A protein surface that mixes greasy side chains with charged ones poses a chemical problem: a binder has to shield the first kind from water without leaving the second buried and unpartnered. This site on bacterial cytochrome c553 is such a surface, with aliphatic and aromatic residues set among acids and arginines on helices and loops.

The target sequence is: MRKTTLALILASITFSASAETLEERFVTCQGCHGEKGQSEIENTPSLGGQQAPYALIQLFMFREKLRTFEPMNDMAKALTDDDLRNFSDFIAKMPNPAPPADAGEPARMQRGQALTKQYLCNTCHNGDFSGKENVPRIANQREDYLAKTLGEYKDNSRHGYDGSMADVMGSVTKEQIVDLAYYIARVR

The starting design, a 91-residue minibinder, is: MSETRTVEVNGEEVEYEQSDPISLDDHRVVESGPTEESVAAVVDSGDDLSLLRIPYEALPEDIRSADDVDDISDEELGAYVEAVVEAAARE

Every structure and binding outcome here is a computational prediction, with nothing measured at the bench. Each variant is compared with the parent sequence, the best design up to that point.

What does glutamine in place of Arg53, on the binder's fifth strand, do? Predicted affinity is about unchanged, so arginine stays. Arginine only grazes target Glu64, whereas glutamine hydrogen-bonds to it, and binder Asp20 gains a salt bridge to target Arg85. New polar contacts need not pay, perhaps because they replace interactions with water.

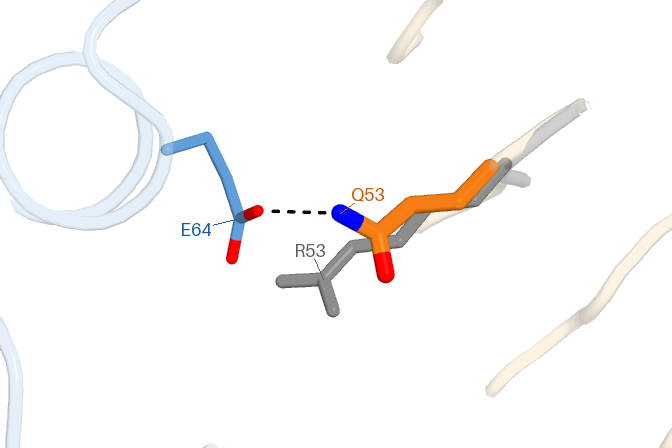
Glutamine (orange) in place of Arg53 (gray) beside target Glu64 (blue), with the old binder laid onto the new pose. Dashes in these pictures mark polar contacts in a single prediction; the text follows the consensus of the predictions, so the two can differ.

How about tyrosine in place of Leu49, on the same strand? Predicted affinity rises sharply, and this variant becomes the parent sequence. Leucine rests against target Leu56 and Phe60; tyrosine lies against Pro53 and Leu56, and its backbone hydrogen-bonds to target Arg85. The whole binder shifts, with its Ser2, Asp20 and Arg28 gaining polar links to target Asp81, Arg85 and Asn134, respectively. The larger ring may favor a better overall seating, so the benefit need not be local.

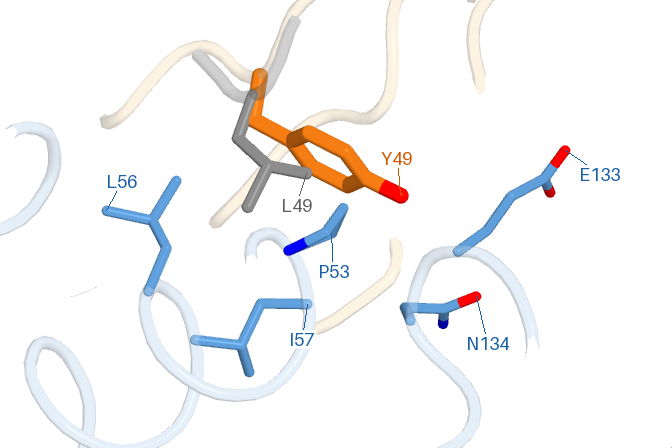
Tyrosine in place of Leu49 among target Pro53, Leu56, Ile57, Glu133 and Asn134, with the old binder laid onto the new pose.

What follows from aspartate in place of Glu31, on the third strand? The variant scores far below the parent sequence. Glutamate lies against target Met61 and Tyr161 and hydrogen-bonds to the backbone of Tyr161. Aspartate keeps only the packing against Tyr161, while binder Val29 and Ser32 lose their contacts with that residue. The charge is the same, so the likely trouble is reach, as aspartate is one carbon shorter.

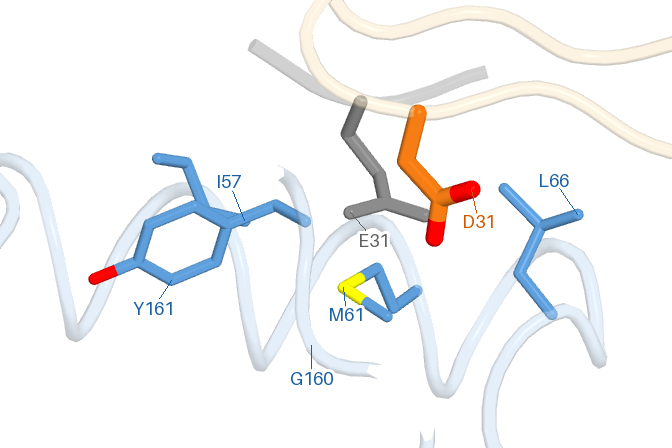
Aspartate in place of Glu31, with target Ile57, Met61, Leu66, Gly160 and Tyr161.

How does isoleucine in place of Val42, on the fourth strand, fare? Predicted affinity falls. Valine sits against target Phe60, and isoleucine touches Ile57 as well. An added hydrophobic contact looks attractive, but the extra carbon may crowd a space that valine already fills.

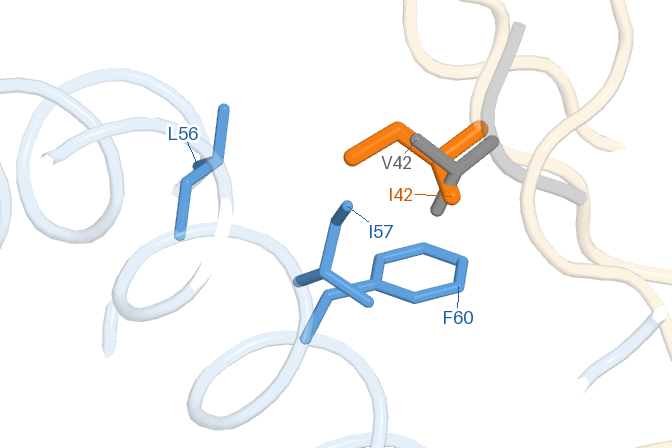
Isoleucine in place of Val42 near target Leu56, Ile57 and Phe60.

And valine in place of Ser32, back on the third strand? This mutation is predicted to be helpful and is carried forward. Both residues contact target Tyr161, but valine plausibly offers the ring a better nonpolar surface, and its branched shape suits a strand. The gain comes even though binder Arg28 loses its hydrogen bond to target Asn134 and binder Tyr49 leaves target Leu56. Binder Asp44 also ceases to sit near the like charge of target Glu133.

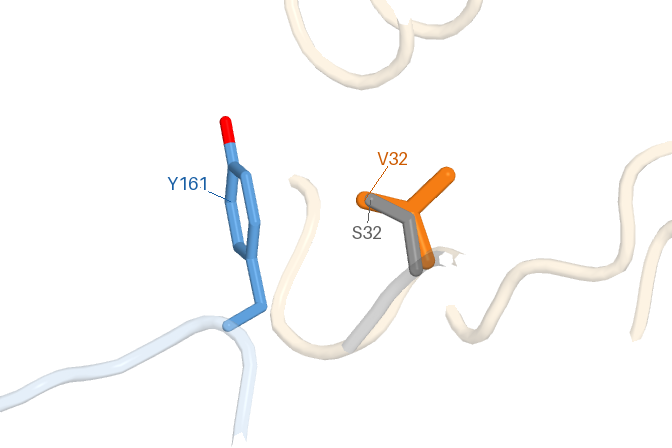
Valine in place of Ser32 beside target Tyr161.

What happens with isoleucine in place of Val29, along the same strand? Predicted affinity increases, making this the new parent sequence. Old and new side chains both lean on target Tyr161, and no other contacts change. Here the extra carbon probably covers the aromatic ring more fully.

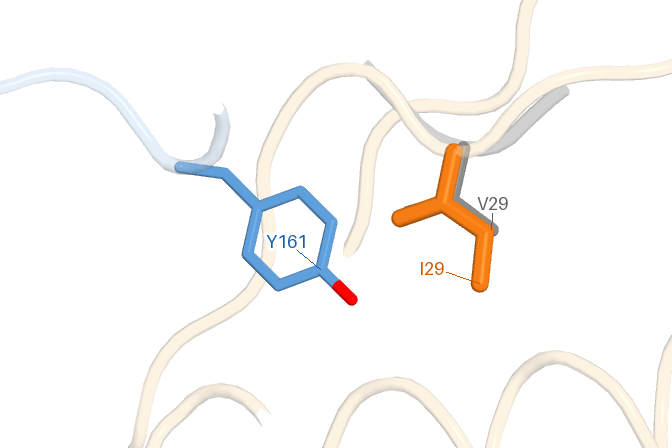
Isoleucine in place of Val29 beside target Tyr161.

What about arginine in place of Gly33, also on the third strand? The mutation is computed to be strongly unfavorable. Glycine only brushes target Leu66, while with arginine the binder cannot be placed reliably at all. There may be no room for a long charged side chain, or the backbone may need glycine's flexibility.

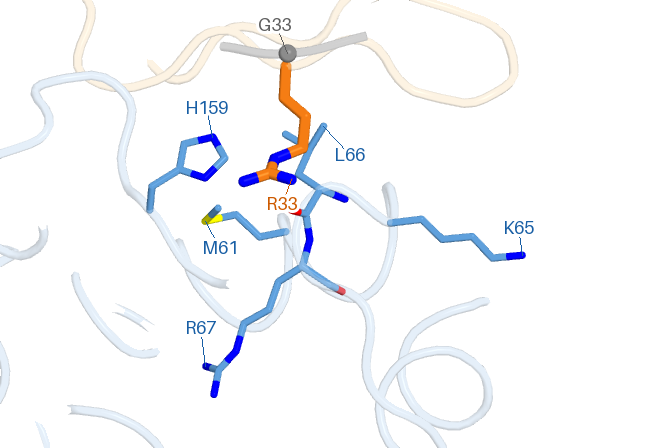
Arginine in place of Gly33, laid onto the earlier pose, with target Met61, Lys65, Leu66, Arg67 and His159.

Does valine in place of Ala41, on the fourth strand, change anything? It scores below the parent sequence. Either residue makes only glancing contact with target Phe60, but in the variant binder Asp74 comes away from target Tyr161. The bulk adds no packing and may disturb the fit indirectly.

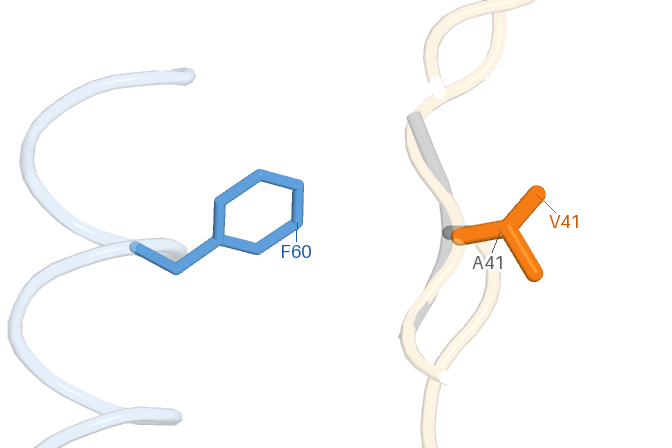
Valine in place of Ala41 near target Phe60.

What comes of arginine in place of Glu12, on the second strand? The charge reversal is predicted to be harmless but no improvement, so it is not kept. Neither residue has a lasting contact with the target, which probably explains the indifference. Binder Glu31 loses its contact with target Gly160 at no evident cost.

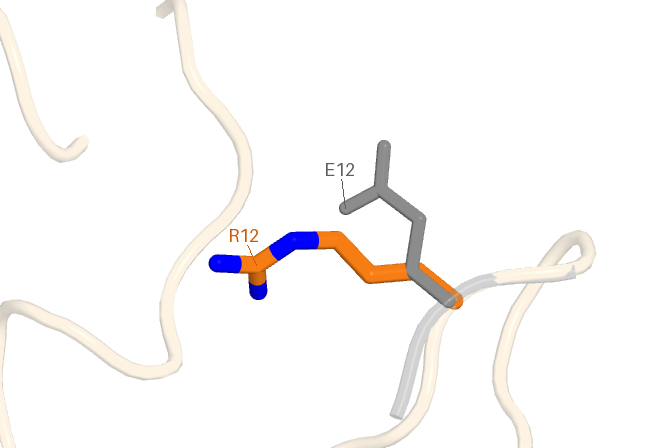
Arginine in place of Glu12, with no target residue close enough to draw.

How does the design respond to leucine in place of Ala40, on the fourth strand? Predicted affinity falls steeply. Alanine nestles against target Phe60 and Glu64, whereas leucine gives up Phe60 and meets Glu64 and Leu66. Binder Met1, Ser2 and Ser19 lose their hold on target Asp81 and Asp82, and new contacts with target Ile57 and Tyr161 do not compensate. Leucine seems to act as a wedge where a methyl group allows close approach.

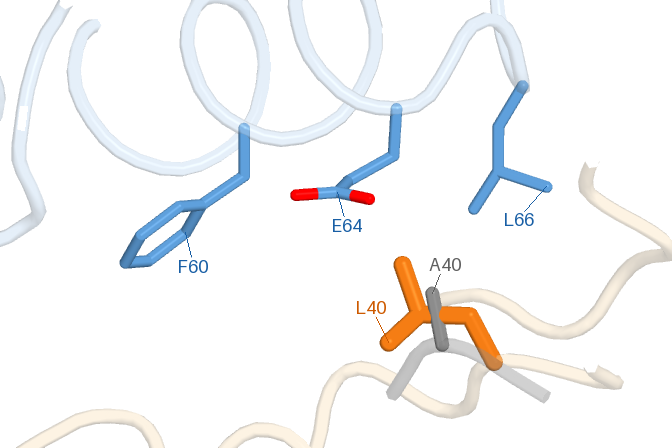
Leucine in place of Ala40, with target Phe60, Glu64 and Leu66.

What of leucine in place of Pro34, at the end of the third strand? Predicted affinity holds about level, and proline stays. Both merely skim target Leu66, so the larger side chain apparently finds nothing more to bury. Neighboring binder Thr35 loses contact with target Glu64 without a clear penalty.

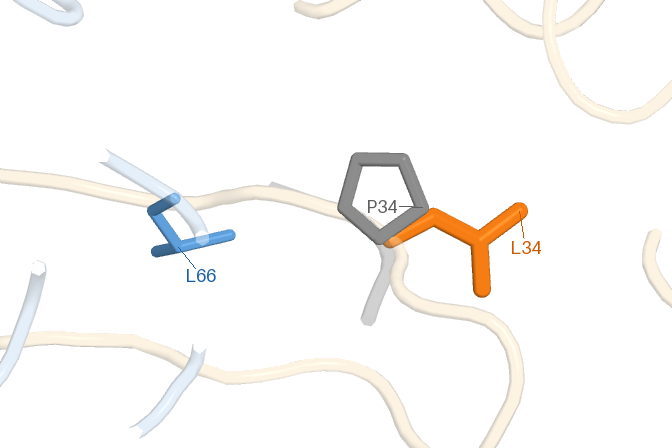
Leucine in place of Pro34 near target Leu66.

Where does arginine in place of Leu52, on the fifth strand, lead? Predicted affinity decreases. Both residues hardly reach target Phe60, yet binder Met1 and Ser2 lose their hydrogen bonds to target Asp82 and Asp81. Leucine may support the binder's own structure in a way that a charged residue cannot.

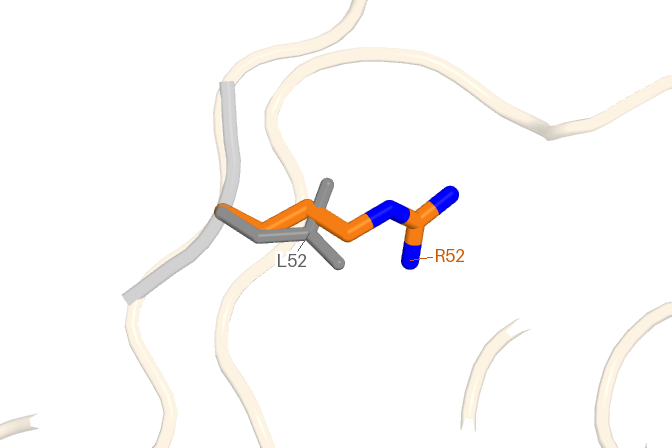
Arginine in place of Leu52, with no target residue within drawing range.

What is the effect of tyrosine in place of Ser19, in a binder loop? The mutation is predicted to be harmful. Serine touches target Asp81, while tyrosine spreads across Asp81, Asp82 and Arg85 and hydrogen-bonds to Asp82. However, binder Met1 and Ser2 lose their bonds to those same acids, and binder Val42 leaves target Ile57. The ring appears to displace more than it contributes.

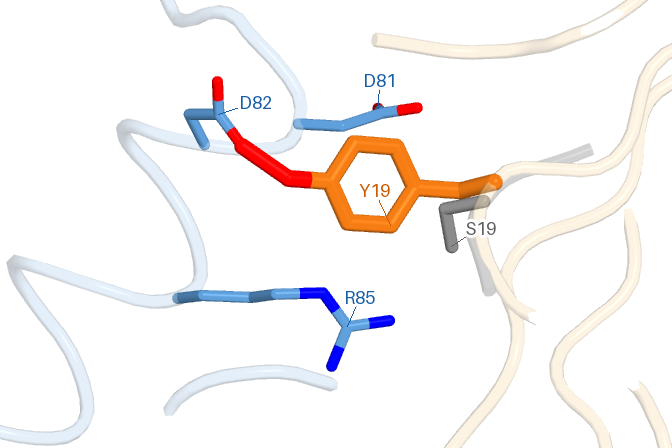
Tyrosine in place of Ser19, with target Asp81, Asp82 and Arg85.

Does threonine in place of Asp74, on the binder's second helix, make a difference? The variant scores about even with the parent sequence and is set aside. Both side chains lie against target Tyr161, suggesting that this contact does not depend on a negative charge.

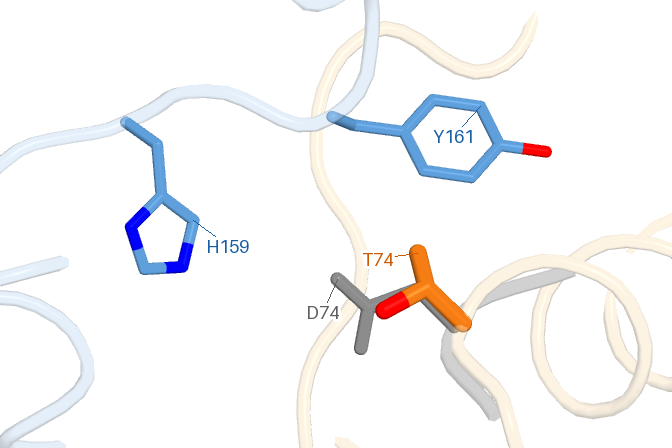
Threonine in place of Asp74 near target His159 and Tyr161.

How about lysine in place of Glu31, on the third strand? Predicted affinity decreases greatly. Lysine touches target Leu66 and Tyr161 but gives up glutamate's packing against Met61 and Gly160 and its hydrogen bond to the Tyr161 backbone. Binder Ile29, Val32 and Asp74 all part from that tyrosine too. Lysine has length and aspartate has the carboxylate, but this position seems to need both.

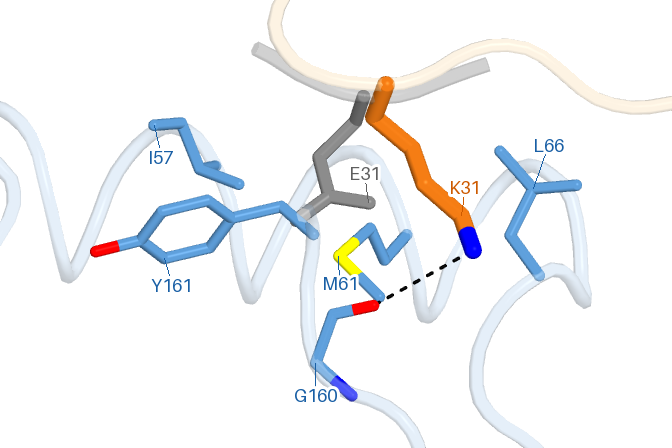
Lysine in place of Glu31, with target Ile57, Met61, Leu66, Gly160 and Tyr161.

And glutamate in place of Asp48, on the fifth strand? Predicted affinity is much the same, so aspartate remains. Its faint contact with target Arg85 disappears, and the longer acid finds no regular partner, which suggests that the position contributes little directly.

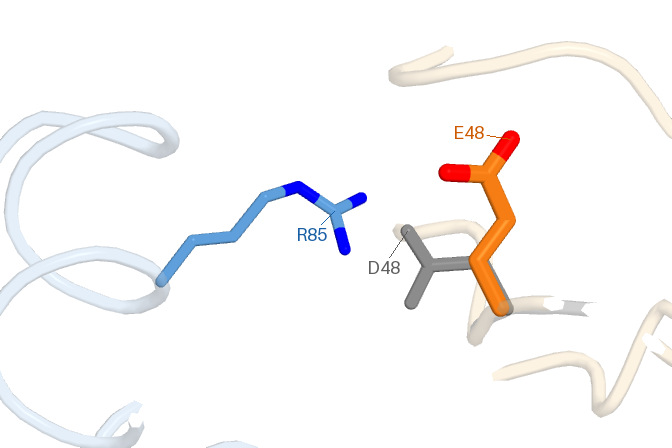
Glutamate in place of Asp48, with target Arg85.

What does glutamate in place of Asp44, on the fourth strand, do? It is computed to be favorable and is kept. Aspartate has no consistent contact with the target, while glutamate comes close to target Glu133. Like charges should repel, so the contacts do not explain this gain.

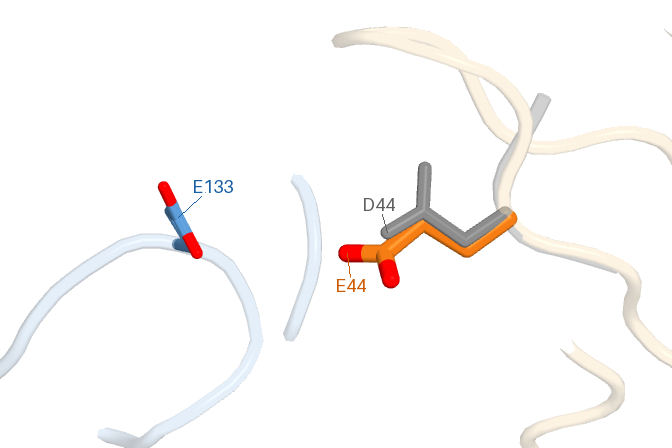
Glutamate in place of Asp44 near target Glu133.

The best design overall combines tyrosine in place of Leu49, valine in place of Ser32, isoleucine in place of Val29 and glutamate in place of Asp44. Its predicted affinity is far above that of the starting design, and its interface is modelled with confidence.

Its sequence is: MSETRTVEVNGEEVEYEQSDPISLDDHRIVEVGPTEESVAAVVESGDDYSLLRIPYEALPEDIRSADDVDDISDEELGAYVEAVVEAAARE

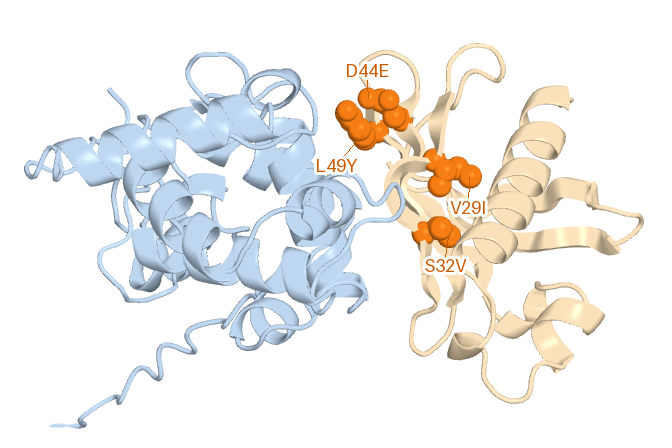
The final complex, with the target pale blue, the binder pale orange and the side chains that differ from the start as orange spheres.

The predictions favor a binder that meets target Tyr161 with branched nonpolar side chains, Ile29 and Val32, while its Glu31 rests on target Met61 and reaches the Tyr161 backbone. Against the target helix bearing Ile57, Phe60 and Glu64, they favor the compact binder residues Ala40 and Val42, with binder Leu51 also covering Phe60. A large ring suits binder position 49, where tyrosine ends up against target Pro53, Ile57 and Asn134. Around this packing, binder Met1, Ser2, Asp20 and Arg53 make polar links to the target's Asp82, Asp81, Arg85 and Glu64. Glutamate is preferred at binder position 44, for reasons that remain unclear.

The predictions disfavor shortening binder Glu31 or reversing its charge, putting arginine at binder positions 33 or 52, and adding bulk at 19, 40, 41 or 42. On this target, a larger side chain is best judged by what happens across the whole modelled interface, because the contacts it gains can cost others some distance away.